Biochemist: The target is a bacterial ChrR-like cupin domain-containing protein: MDWIPSPLEGVARKPLARENQESGHATSIVVYQPGSHFSAHSHPMGEEILVLQGTFSDENGDYPAGTYIRNPPGSSHSPFSTDGCTIFVKLNQFDIQDTQQVRVDTKSNLWHQGIGGLEVMSLHDFEGQHTALVKWPAGEVFQPHSHFGGEEILVLSGQFEDEHGTYPANTWIRSPHLSEHYPFVKQETVILVKLGHLLV

The starting binder is a nanobody: EVQLVESGGGVVQPGGSLRLSCAASGFTFSNRHMSWVRQAPGKGPEWVSSIDKSGSATLYADSVKGRFTISRDNSKNTLYLQMNSLRPEDTALYYCAKEFSELLLLSSYSSQGTLVTVSS

Where do they meet?

Structural biologist: Mostly on the target's strands, where hydrophobic I115, V120, A132, V193 and L195 lie among polar residues such as H130, and on loops carrying E127, F142 and F148. Binder residues 99 to 106 supply much of the contact. Numbering is sequential along each chain, not an antibody scheme. Every structure and outcome here is predicted rather than measured, and each candidate is compared with the parent sequence, the best design so far.

Biochemist: What's the binding outcome of L59H, E99Y and F100Q in the nanobody?

Structural biologist: A predicted reduction. In the parent sequence, L59 rests on target S146, F148 and L178, E99 hydrogen-bonds to target H130, and F100 lies against target I115, F142 and Q143. The candidate cannot be placed reliably. Making hydrophobic contacts polar may hurt, but no substitution is isolated.

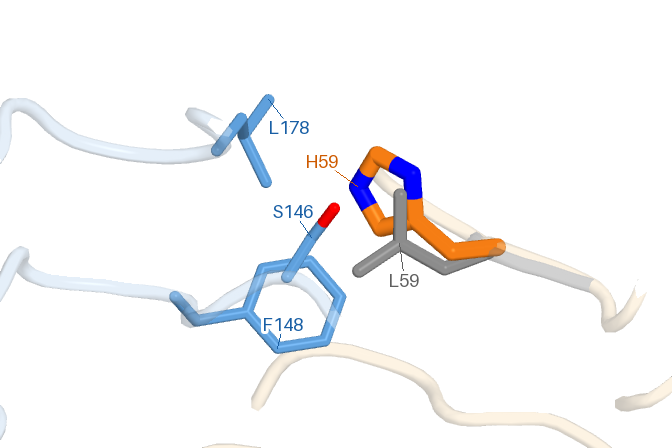
L59H laid onto the parent's pose near target S146, F148 and L178, with the old side chain gray, the new orange and target residues blue. The close-ups each come from a single predicted structure, whose polar contacts are dashed; the text counts only contacts that most of the models share.

Biochemist: Do N31D, E102R and L103I tend to improve or spoil binding?

Structural biologist: They tend to spoil it, by prediction. Beforehand, N31 hydrogen-bonds to target E127, E102 to target H145, and L103 covers target H130, A132, V193 and L195. The new contacts are uncertain, though an aspartate at 31 could repel E127.

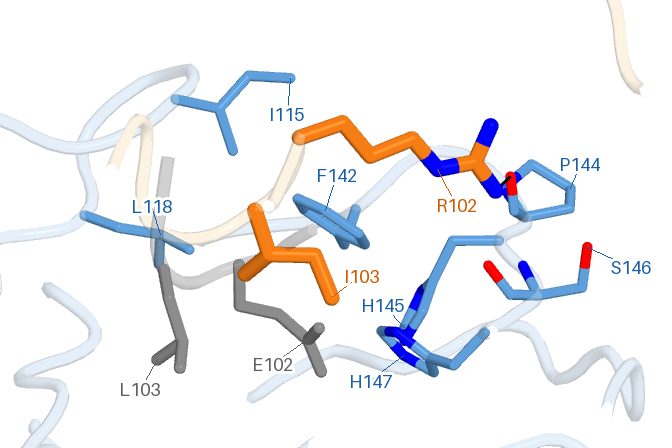
L103I and E102R with target I115, L118, F142 and H145.

Biochemist: Would H33L and F100Y make the binder better?

Structural biologist: Probably not; it looks far worse. H33 normally leans on target F148, and F100 has partly hydrophobic surroundings that might not suit a hydroxyl. Without a dependable structure, the cause stays open.

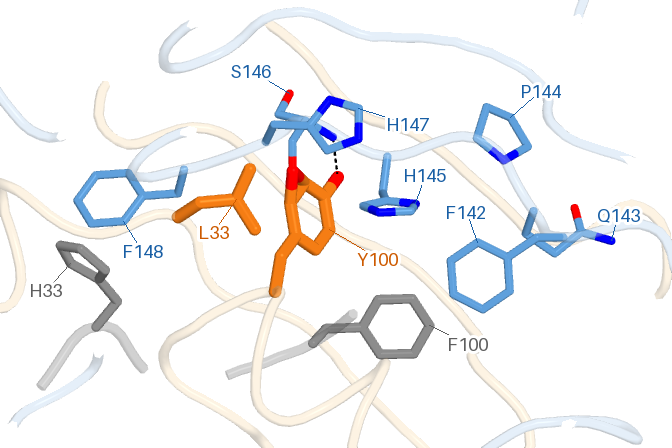
F100Y and H33L with target F142, Q143 and F148.

Biochemist: After N31S and D52S, does binding go down?

Structural biologist: Yes, predicted binding falls sharply. Serine may be too short to preserve N31's hydrogen bond to target E127 or D52's contact with target F148, but no convincing arrangement emerges to confirm that.

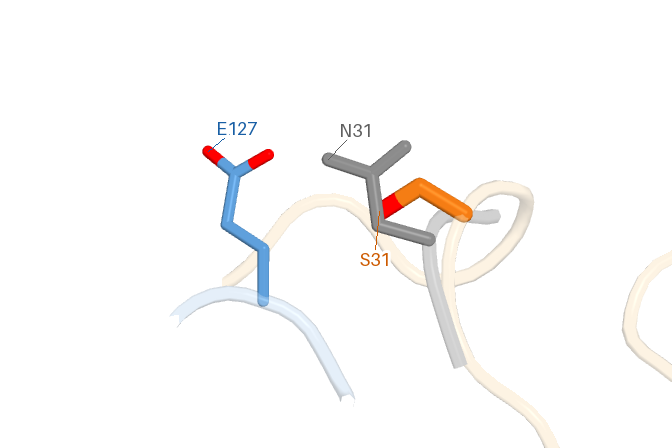
N31S with target E127.

Biochemist: What comes of F100L and L104F?

Structural biologist: No meaningful shift in predicted binding. Both positions previously pressed against target I115. Now the binder moves, L100 only grazes target H130, and F104 only brushes I115 and its neighbors. Hydrogen bonds to target E127 and Q113 disappear, perhaps offset by binder V37 reaching I115 and binder P45 bonding backbone to backbone with target G116.

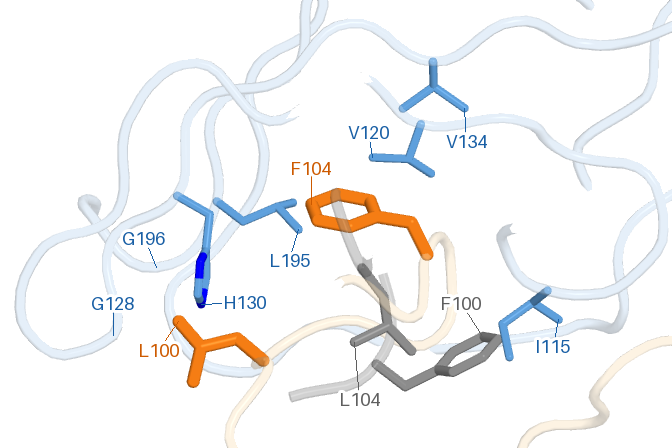
F100L and L104F near target I115, V120 and H130, with the old binder laid onto the new pose.

Biochemist: Do L59F, E99K and L106I help or spoil binding?

Structural biologist: They are expected to spoil it badly. They enlarge the side chain on target F148, reverse the charge beside target H130, and alter the residue whose backbone pairs with target Q113. The candidate's placement is too uncertain to say which matters.

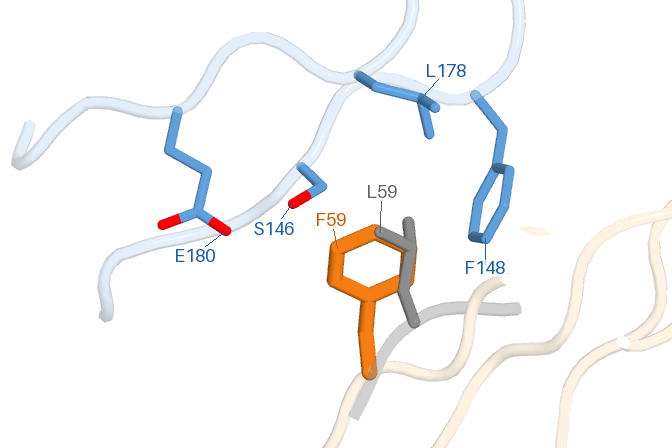
L59F with target S146, F148, L178 and E180.

Biochemist: Would D52G, L59H and L105Y make it better?

Structural biologist: Probably not; it looks worse. D52 and L59 both contact target F148 in the parent sequence, while L105 meets target H112 and V120. Glycine removes a side chain from that F148 cluster, a plausible cost, although the new interface is unresolved.

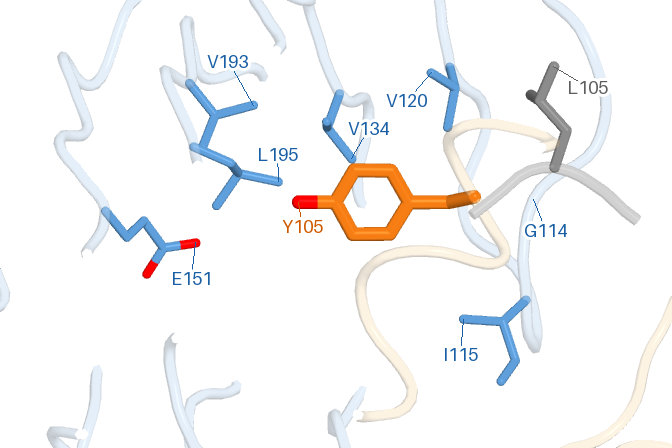
L105Y with target I115, V120 and V134.

Biochemist: After S101Y, E102Y and L103K, does binding drop?

Structural biologist: No, it is predicted to stay level. In a shifted pose, Y101 hydrogen-bonds to target H147, which serine hardly reached. Y102 hydrogen-bonds to target E151, replacing a close approach of like charges. However, K103 leaves leucine's largely hydrophobic patch to bond with target S122, and binder L104 loses target I115. Gains and losses may cancel.

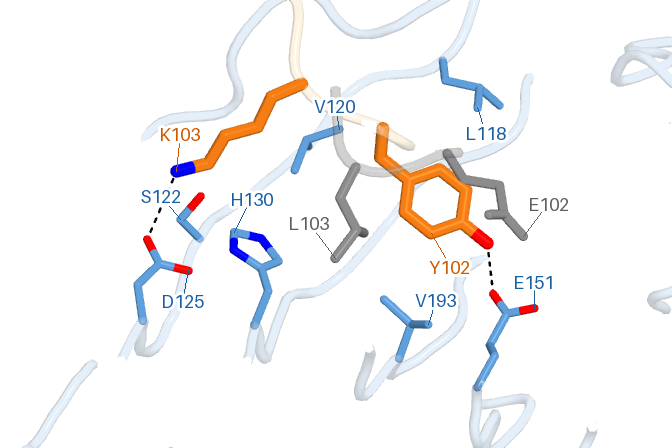
E102Y and L103K with target L118, S122, H130 and E151.

Biochemist: What's the outcome of S101W and L103W?

Structural biologist: No real change in the prediction. The binder repositions: W101, replacing a scarcely engaged serine, takes over L103's contacts with target H130, A132 and L195, while W103 moves to target I115 and F142. Binder N31 loses its hydrogen bond. The bulk seems accommodated without net benefit.

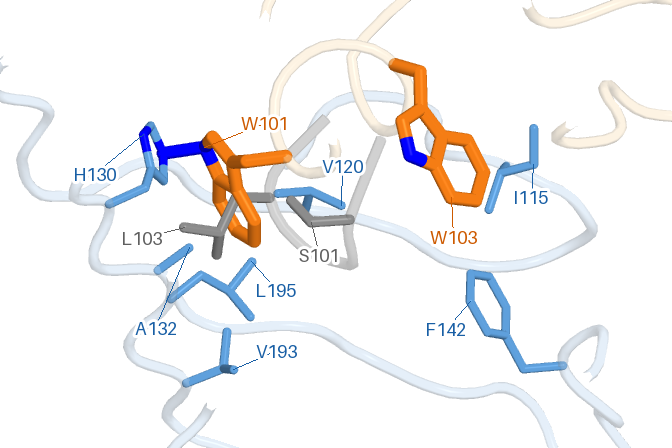
S101W and L103W near target I115, H130 and F142, with the old binder laid onto the new pose.

Biochemist: Do D52I and L105Q tend to improve binding or spoil it?

Structural biologist: They spoil predicted binding severely. D52 adjoins target F148, and L105 lies on target H112 and V120, where polar glutamine might fit poorly. That is inference, since the candidate has no trustworthy pose.

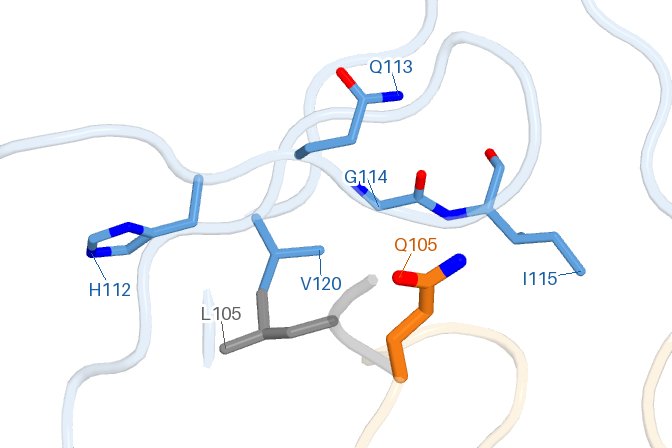
L105Q with target H112, I115 and V120.

Biochemist: Would L103T and L106S make a better binder?

Structural biologist: Probably, yes, and this becomes the parent sequence. T103 keeps leucine's contacts with target A132, V193 and L195 and now hydrogen-bonds to target H130. S106 retains the backbone pairing with target Q113 and adds a hydrogen bond to that backbone. Small hydroxyl side chains seem to suit these polar neighbors, though either substitution could be responsible.

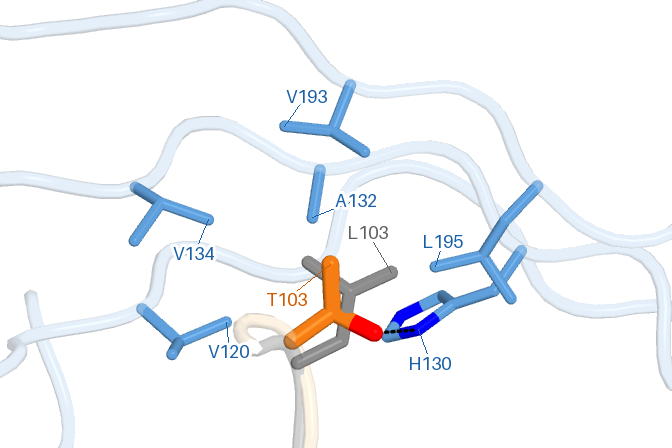
L103T with target H130, A132, V193 and L195.

Biochemist: With N31E, H33Y and T103W, does binding go down?

Structural biologist: Yes, steeply, in the prediction. Tryptophan removes the hydroxyl bonded to target H130, glutamate introduces negative charge where N31 skims target E127, and tyrosine enlarges the ring against target F148. No reliable pose results. Tryptophan at 103 is tolerated alongside S101W, so its size alone is a doubtful explanation.

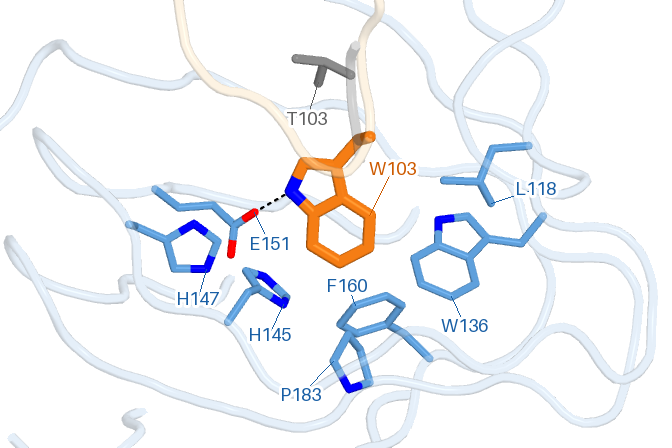
T103W with target L118, W136, H145 and E151.

Biochemist: What do S50R, I51L and A57V do to binding?

Structural biologist: They bring a large predicted reduction. A57 sits against target F148, which S50 and I51 only skirt. Larger side chains, especially arginine, might crowd that ring, but the resulting geometry is uncertain.

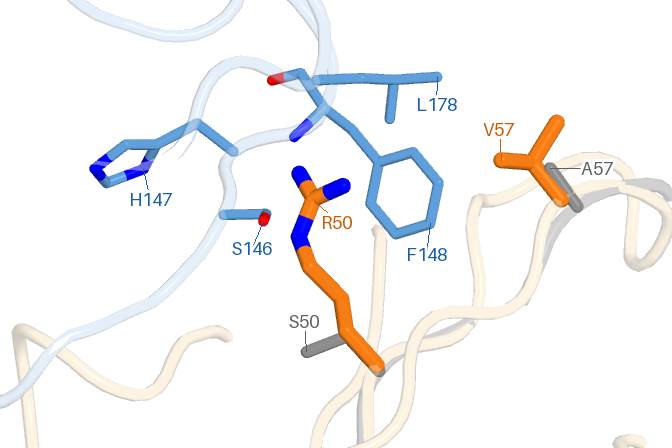
S50R and A57V laid onto the parent's pose near target S146, H147, F148 and L178.

Biochemist: Do L59I, E102P and S106L tend to improve or spoil it?

Structural biologist: They tend to improve it, as modelled, and are carried forward. The binder shifts. I59 keeps target S146 and F148 but releases L178. P102 meets target F142 and H145, where glutamate met W136 and F142, and L106 trades serine's bonds to target Q113 for contact with target V120. Removing negative charge near target E151 may help, yet binder D62 and E99 now approach target E180 and D125, so charge relief is an incomplete explanation.

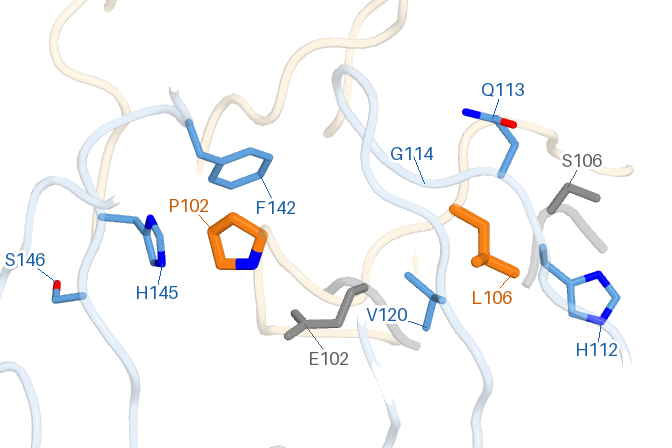
E102P and S106L near target Q113, V120, F142 and H145, with the old binder laid onto the new pose.

Biochemist: Would T103L and L106Y make the binder better?

Structural biologist: Probably, yes, and both are kept. In the shifted parent, T103 touches target L118 and F142; leucine instead lies against the rings of target W136, F142 and H145. That aromatic setting may explain why leucine now fits. Y106 keeps target V120 and extends to H112 and S122. Binder V37 and P45 also gain contacts while L105 and S107 lose some, so the credit cannot be divided.

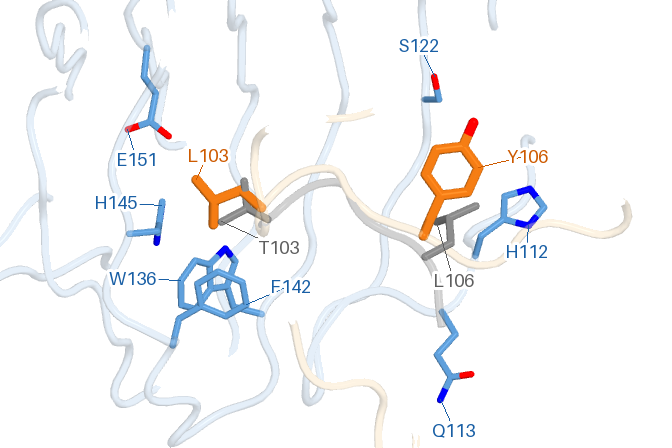
T103L and L106Y with target H112, S122, W136, F142 and H145.

Biochemist: Which design is best overall?

Structural biologist: That candidate, which differs from the start by L59I, E102P and L106Y. Its predicted binding is far better than the start's, with moderate confidence in the interface. Its sequence is: EVQLVESGGGVVQPGGSLRLSCAASGFTFSNRHMSWVRQAPGKGPEWVSSIDKSGSATIYADSVKGRFTISRDNSKNTLYLQMNSLRPEDTALYYCAKEFSPLLLYSSYSSQGTLVTVSS

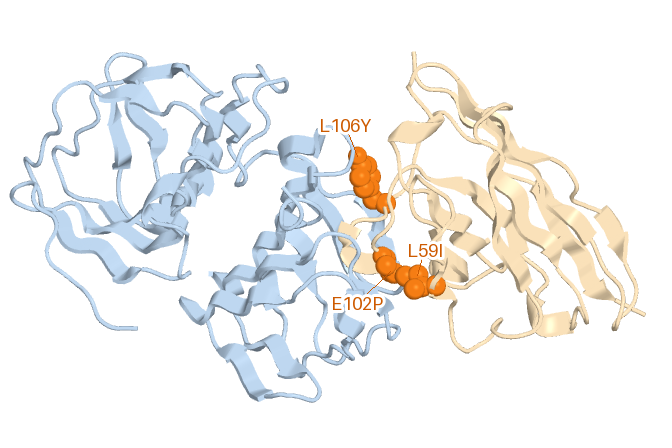
The whole final complex, with the target pale blue, the binder pale orange and side chains that differ from the start as orange spheres.

Biochemist: What does this target want from a binder?

Structural biologist: The predictions favor a largely hydrophobic binder loop: P102 and L103 against target F142 and H145, L104 on target A132, V193 and L195, L105 on target I115, and aromatic Y106 across target H112 and V120. Binder V37, P45 and W47 also enclose I115, while binder H33, D52, A57 and F100 surround target F148. Polar anchors include binder R32's salt bridge to target D125, binder E99's hydrogen bond to target H130, and backbone bonds with target Q113, G116 and Q143.

They disfavor the combinations that replace binder N31, H33, D52, E99 or L105, or enlarge S50 and A57, although no substitution appears alone. Extra aromatic bulk at 101 comes with no net gain in the combinations seen. Because the loop can resettle, as position 103 shows, the favored side chain appears to depend on which target patch it faces.